The target is a DUF3168 domain-containing protein from Oscillospiraceae.

Target sequence: MKEPKDVRAILTATGLPVAYRMWEEGKSPDPPFCVYYAGQANNMAADGVVYFSAQRYTIELYTDAKEPETEALVERALTAAGIYWTKDETYIESEHMHEIIYEIEV

Starting nanobody, numbered sequentially along the chain: QVQLVESGGGLVQAGGSLRLSCAASGFTFIDARMAWYRQAPGKEREWVAAIIIRIGYTKYADSVKGRFTISRDNAKNTVYLQMNSLKPEDTAVYYCYVYDRGDYWGQGTQVTVSA

This is the structural model for those sequences.
């Protein structure tokens, strides 16, 4: 049996600050940092065949500027762990920050 | 329709405290990026503090850092500005702000700090 992948451990290994869902009041760090949270679990059952269970996570990377090297830290960690990821990007006008959103299943 | 309603302003002596509230509606609050701005007479509107509601990230202008705290109550769709150690220089109209496919401003609440 393969062990379940530990999203927090993967993200923490990048050296970036990491929080689940949100920062405690007054504790948010300056960018770059990550926030992640679990989504709905995907469970598949087949008639007497392999059962699949996948847990969705959203990972949000925040950076002060467009930082391809910082994005690569997260992406390489996910890829090295065998995790398939998709990426989208927005800009937060009020904070002058980039928000990079990764969707994954583990 | 986006609506922002500020309250809590008033007259206070230097060194005192006030708490401003901004009740918000007409958008998905948890997804919002909100801020406080202020405008003193004869001056341009200036940014004071900002918050990313979902994740609790906060940021402050240097002039208020350590004295002001922005926070939110997700159950009440409300953002707060706790203002401590107030100075006469903090006298201004304080505006709540949200970006939601455009800039939206409250009507403002007057804060007056007397010497």
């Amino acid at each position: 049996m393969k062990e379940p992948k530990d999203v927090r451990a993967i993200l923490t290994a990048t050296g970036l600050p990491v929080a689940y869902r949100m920062w405690e009041e007054g504790k948010s760090p300056d960018p770059p940092f990550c926030v992640y949270y679990a989504g709905q679990a995907n469970n598949m059952a087949a008639d007497g065949v392999v059962y699949f269970s996948a847990q969705r996570y959203t990972i949000e990377l925040y950076t002060d500027a467009k930082e391809p090297e910082t994005e690569a830290l997260v992406e390489r960690a996910l890829t090295a762990a065998g995790i398939y990821w998709t990426k989208d990007e927005t800009y937060i006008e009020s904070e002058h920050m980039h928000e990079i959103i990764y969707e994954i299943e583990v | 329709q986006v609506q922002l309603v500020e309250s809590g302003g008033g007259l206070v002596q230097a060194g005192g405290s006030l708490r401003l509230s901004c009740a918000a509606s007409g958008f998905t609050f948890i997804d919002a990026r909100m801020a406080w701005y202020r405008q003193a007479p004869g001056k341009e509107r200036e940014w004071v503090a900002a918050i990313i509601i979902r994740i609790g990230y906060t940021k402050y202008a240097d002039s208020v850092k350590g004295r002001f705290t922005i926070s939110r109550d997700n159950a009440k769709n409300t953002v707060y500005l706790q203002m401590n150690s107030l100075k006469p220089e903090d006298t201004a109209v304080y505006y709540c702000y949200v970006y939601d496919r455009g800039d939206y401003w409250g009507q403002g609440t007057q804060v007056t700090v007397s010497a």

All structures and binding effects here are computed rather than measured, so they may be mistaken.

## Round 1

What happens when the starting binder takes I55V and Y57W in CDR2, with Y99H in CDR3? It is predicted to bind far worse, and the starting design remains the parent.

Binder Ile55 rests against target Phe33, Val35 and Tyr62, and binder Tyr57 against a patch including target Pro31, Phe33 and Met97. Binder Tyr99 has no steady partner. Valine may be too short or tryptophan too bulky, but the variant cannot be placed reliably enough to tell.

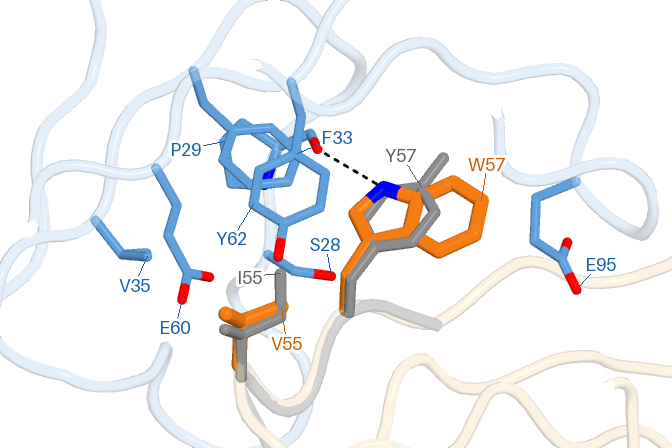
Binder Y57W and I55V near target Phe33, Val35 and Tyr62, with old side chains gray, new ones orange and target residues blue. Throughout, dashed lines are the polar contacts of just the one model drawn; the description keeps to bonds found in a majority of the models.

## Round 2

How does CDR2 respond to G56R? The modelled interface improves, and this variant becomes the parent.

Glycine only grazed target Ser28, whereas arginine lies against target Met22 and forms a salt bridge with Glu25 in the same loop. Elsewhere, binder Arg72 and Lys59 gain salt bridges to target Glu25 and Asp64 respectively, and the backbone of binder Ile51 hydrogen-bonds to target Glu95. A long, positive side chain seems to suit this acidic spot.

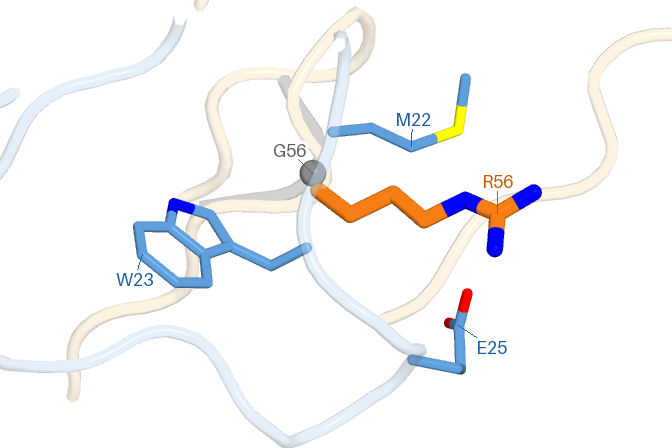
Binder G56R beside target Met22, Trp23 and Glu25.

## Round 3

What follows from I55L, Y57I and Y97S together? The combination is strongly disfavored by the calculation and is dropped.

In the binder, leucine shifts the branch point at 55, isoleucine removes the ring at 57, and serine replaces a CDR3 tyrosine that leans on target Ser94. Any of these could loosen the fit, but no dependable binding arrangement emerges to separate them.

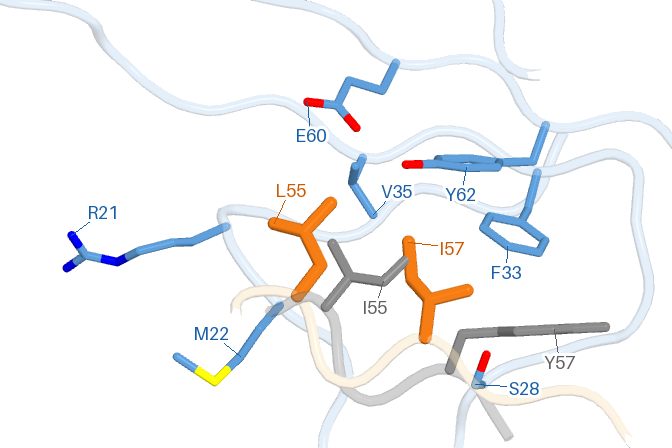
Binder I55L and Y57I with target Ser28, Phe33, Val35 and Tyr62.

## Round 4

How does the parent fare with R33P, Y57S and Y97P? The variant is predicted to bind worse, so the parent stays.

In CDR1, binder Arg33 touched target Ile92 and paired with target Glu99; proline hardly reaches the surface. Binder Ser57 only skims the patch that tyrosine covered, and binder Pro97 lets go of target Ser94. Binder Lys59 and Tyr99 gain contacts, apparently too little to offset the lost packing.

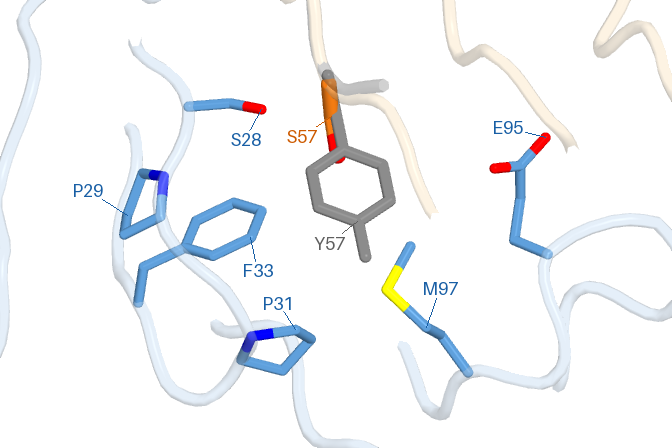
Binder Y57S opposite target Ser28, Pro31, Phe33 and Met97.

## Round 5

What do the neighboring substitutions R54Y, I55V and R56K do? The modelled interface deteriorates sharply, and none is kept.

In the parent, Arg54 and Arg56 form salt bridges with target Glu60 and Glu25 respectively. Tyrosine removes one charge, lysine presents the other with less reach, and valine trims the hydrophobic side chain between them. The variant's placement is uncertain, so each is only a possible cause.

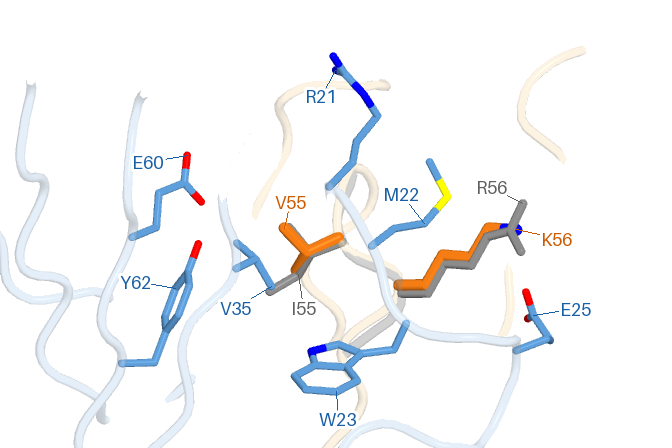
Binder I55V and R56K near target Met22, Glu25, Val35 and Tyr62.

## Round 6

What if R54Y comes with A50R and R56G instead? This set is predicted to bind far worse and is discarded.

It removes the binder arginines that pair with target Glu60 and Glu25, and puts a long side chain where small binder Ala50 sits against target Glu95. Lost charge pairing and crowding are both plausible, though there is no convincing model of the complex to check.

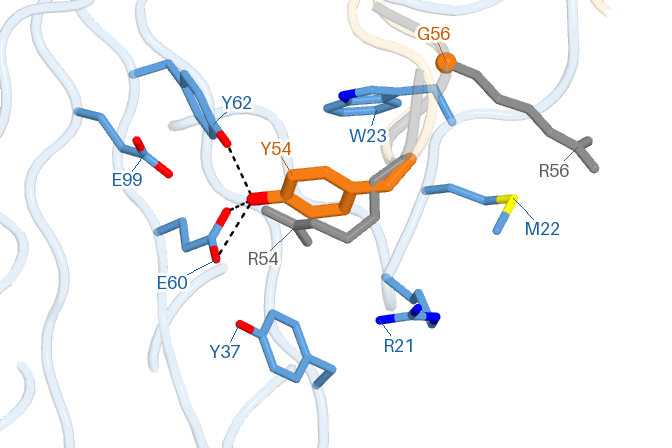
Binder R54Y and R56G with target Met22, Trp23 and Glu60.

## Round 7

Where do I30S and R33M in CDR1, plus T58S in CDR2, lead? They are favored by the calculation, and all pass into the new parent.

Binder Met33 gives up the salt bridge to target Glu99 but still meets target Ile92, a natural partner for a nonpolar side chain. Binder position 30 stays out of steady contact, and position 58 keeps its backbone hydrogen bond to target Ser28. Framework Tyr37 gains a hydrogen bond to target His96. No single substitution can take the credit.

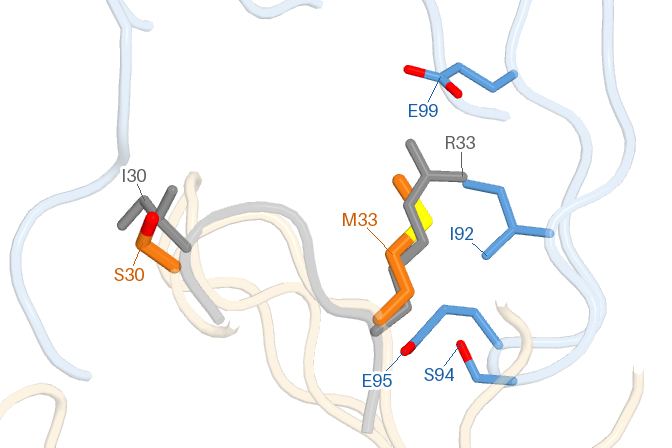
Binder R33M and I30S with target Ile92, Ser94 and Glu99.

## Round 8

What is the effect of Y57F, which removes just a hydroxyl? The design is predicted to bind better, and Phe57 is carried forward.

Both rings lie against target Ser28, Pro31, Phe33 and Met97, so the contacts alone do not explain the gain. This largely nonpolar patch may prefer a ring with no polar group to bury.

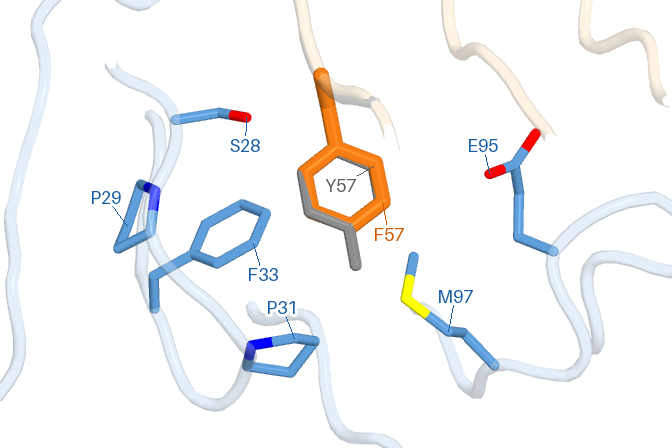
Binder Y57F beside target Ser28, Pro31, Phe33 and Met97.

## Round 9

What comes of restoring starting residues through M33R, R56G and S58T? The modelled interface deteriorates greatly, leaving the parent in place.

Binder Arg33 regains target Glu99, but loses methionine's contact with target Ile92 and the backbone hydrogen bond to target Ser94. Binder Gly56 surrenders the salt bridge and packing along the target's Met22 to Glu25 loop, while binder Thr58 bonds as serine did. The losses point toward positions 33 and 56.

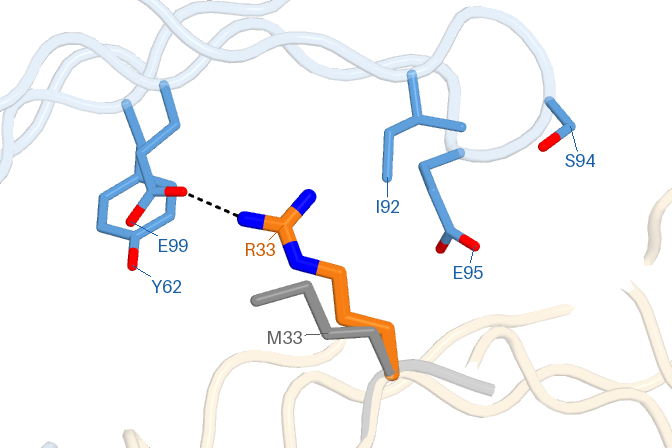
Binder M33R near target Ile92, Ser94 and Glu99.

## Round 10

How do F57M, Y97K and Y99F compare with the parent? They are heavily disfavored by the calculation and are not retained.

Binder Met57 reaches the same target residues as phenylalanine, though without a flat ring. In CDR3, Tyr97 rested on target Glu93 and Ser94, and Tyr99 on Glu93; their replacements only brush that helix. Poorer packing in either region could contribute.

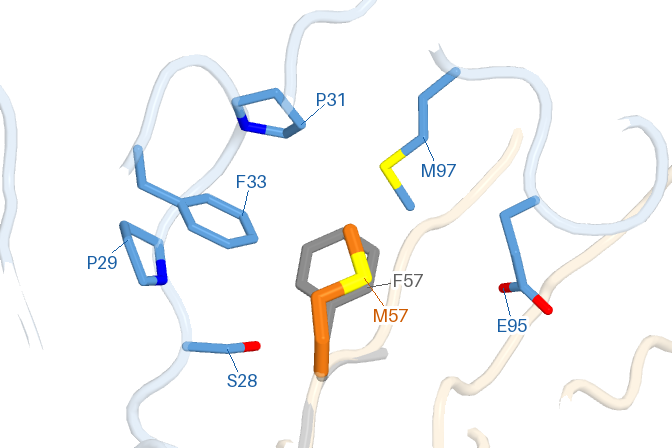
Binder F57M with target Pro31, Phe33 and Met97.

## Round 11

Does R101S in CDR3 make a difference? Predicted binding is essentially unchanged, and the parent keeps its arginine.

Neither side chain makes a lasting contact with the target, which probably explains why the charge is dispensable.

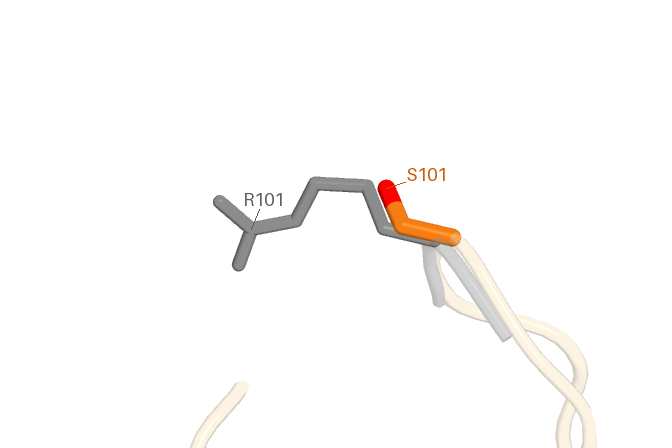
Binder R101S, with no target residue near enough to draw.

## Round 12

What does K59Q do at the end of CDR2? The variant is predicted to bind far worse, so lysine stays.

Binder Lys59 pairs with target Asp64, hydrogen-bonds to the backbone of target Glu95 and lies along target Met97. With neutral glutamine, the binder is modelled in a different position, where this residue meets target Ala13, Leu73 and Arg76. The lysine may therefore help anchor the original arrangement.

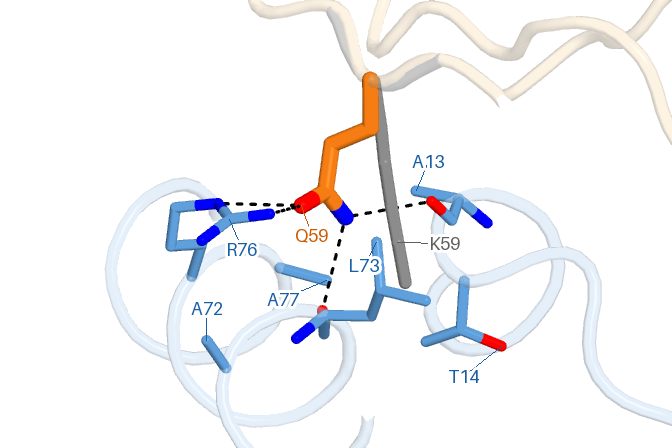
Binder K59Q, with parent and variant superimposed, near target Ala13, Leu73 and Arg76.

## Round 13

How does I52P play out in CDR2? The modelled interface deteriorates severely, and the parent stands.

Binder Ile52 sits against target Tyr62 and Glu95, while the proline variant finds no reliable placement. Proline both reshapes the side chain and restricts the backbone, and either could disturb the loop's fit.

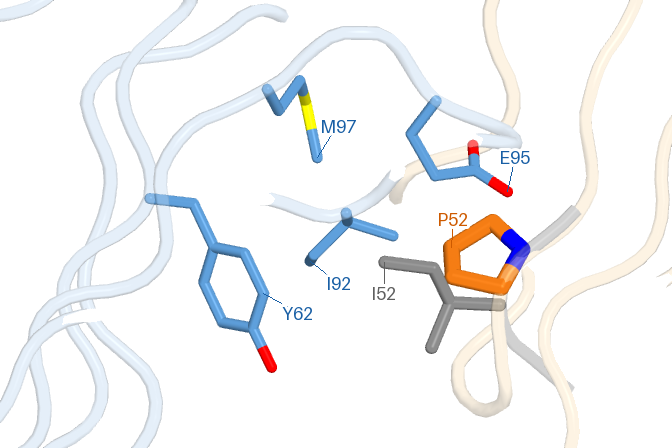
Binder I52P, superimposed on the parent, with target Tyr62, Ile92 and Glu95.

## Round 14

What if M33R and S58T are joined by R56N? The result is strongly disfavored by the calculation and is set aside.

Binder Asn56 hydrogen-bonds to target Glu25 and the backbone of target Trp23, but lacks arginine's charge and packing. Binder Arg33 still touches target Ile92, and Thr58 keeps its backbone bond. Binder Ala35 and Trp47 lose contacts with target Ser94, as does binder Tyr37 with target His96, so the cost may extend beyond position 56.

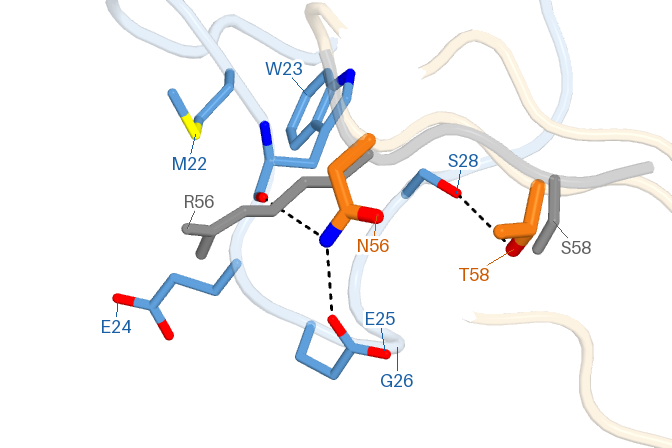
Binder R56N and S58T beside target Trp23, Glu25 and Ser28.

## Round 15

What about I52L, an exchange between isomers? It is predicted to bind much worse, and isoleucine is retained.

Leucine keeps the contact with target Tyr62 but not with target Glu95, and binder Met33 loses its backbone hydrogen bond to target Ser94. Since size is unchanged, the position of the branch seems to matter.

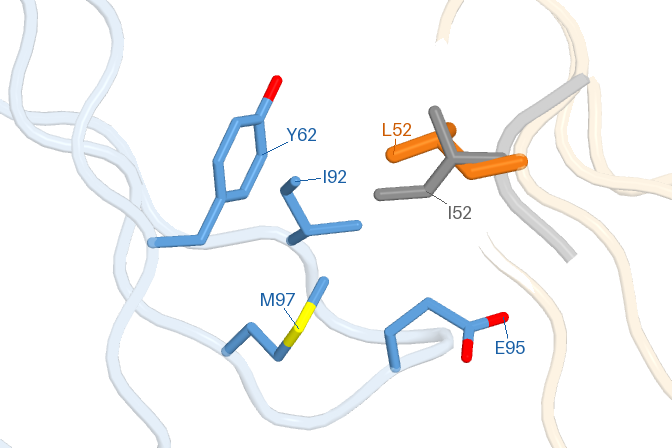
Binder I52L among target Tyr62, Ile92, Glu95 and Met97.

## Round 16

How do the conservative substitutions I51L, S58A and Y99F add up? The modelled interface deteriorates, and the parent is kept.

Binder positions 51 and 58 hold target Glu95 and Ser28 through backbone hydrogen bonds, which survive. In CDR3, however, Phe99 and Tyr97 both lose contact with target Glu93. This suggests a role for the hydroxyl of binder Tyr99, although Y99F is not tested alone.

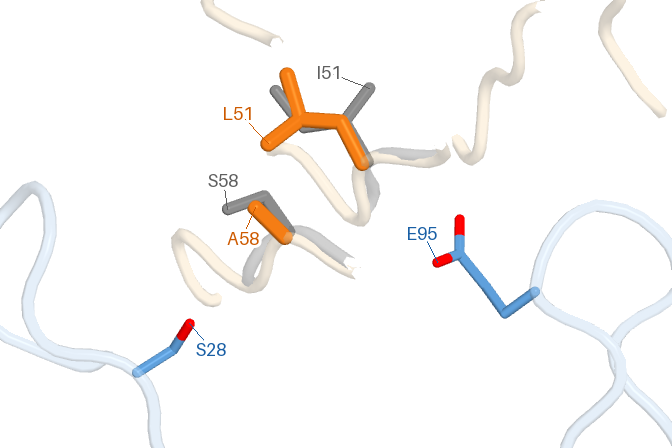
Binder I51L and S58A with target Glu95 and Ser28.

## Round 17

What happens with F57I by itself? The substitution is sharply disfavored by the calculation, so phenylalanine remains.

Isoleucine touches target Trp23, Ser28 and Phe33 but misses Pro31 and Met97. Nearby, binder Ile55 comes away from target Phe33 and Val35. Hydrophobicity alone appears insufficient: the ring may both span the patch and support its neighbor.

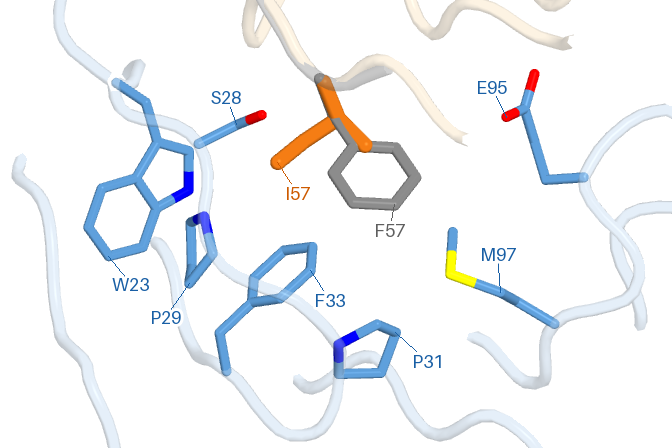
Binder F57I near target Trp23, Pro31, Phe33 and Met97.

## Round 18

How does a polar ring fare in I52H? The design is predicted to bind far worse and does not replace the parent.

Histidine packs against target Tyr62 and hydrogen-bonds to it, but loses target Glu95. Binder Met33 picks up that glutamate, yet binder Ile51 loses its backbone bond to it, and binder Tyr99 leaves target Glu93. The new hydrogen bond seems a poor trade for isoleucine's shape.

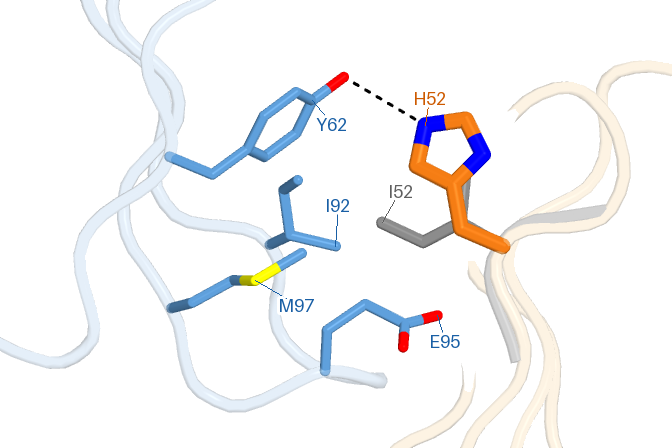
Binder I52H with target Tyr62, Ile92, Glu95 and Met97.

## What the predictions favor

The best design is the one from round 8, carrying I30S, R33M, G56R, Y57F and T58S. It is predicted to bind far better than the start, with a confidently modelled interface.

Final sequence: QVQLVESGGGLVQAGGSLRLSCAASGFTFSDAMMAWYRQAPGKEREWVAAIIIRIRFSKYADSVKGRFTISRDNAKNTVYLQMNSLKPEDTAVYYCYVYDRGDYWGQGTQVTVSA

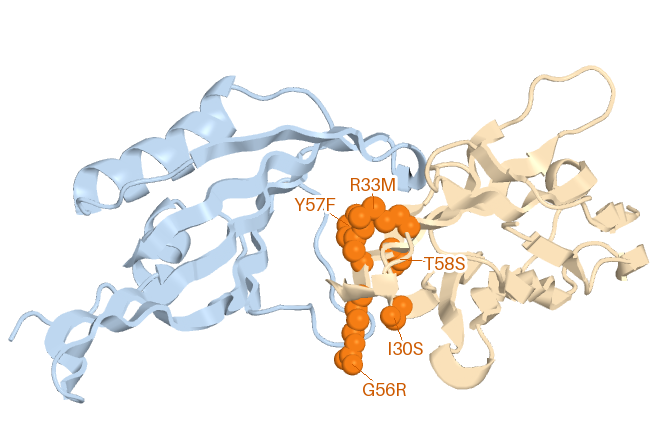
The final complex, with the target pale blue, the binder pale orange and side chains that differ from the start as orange spheres.

The binder's CDR2 carries most of the modelled interface. Single substitutions favor isoleucine at 52 against target Tyr62 and Glu95, and phenylalanine at 57 across target Pro31, Phe33 and Met97. They also favor long, positive side chains, with arginine at 56 for target Glu25 and lysine at 59 for target Asp64.

Evidence from combined substitutions is less direct. It supports keeping binder Arg54 near target Glu60, binder Ile55 on the target's hydrophobic strands, binder Met33 against target Ile92, and binder Tyr97 and Tyr99 on the helix bearing target Glu93.

The predictions argue against reshaping binder position 52, removing the ring at 57, or taking the charge from 56 or 59. Where the fit is close, even an isomer can be costly, and an added hydrogen bond need not repay lost packing.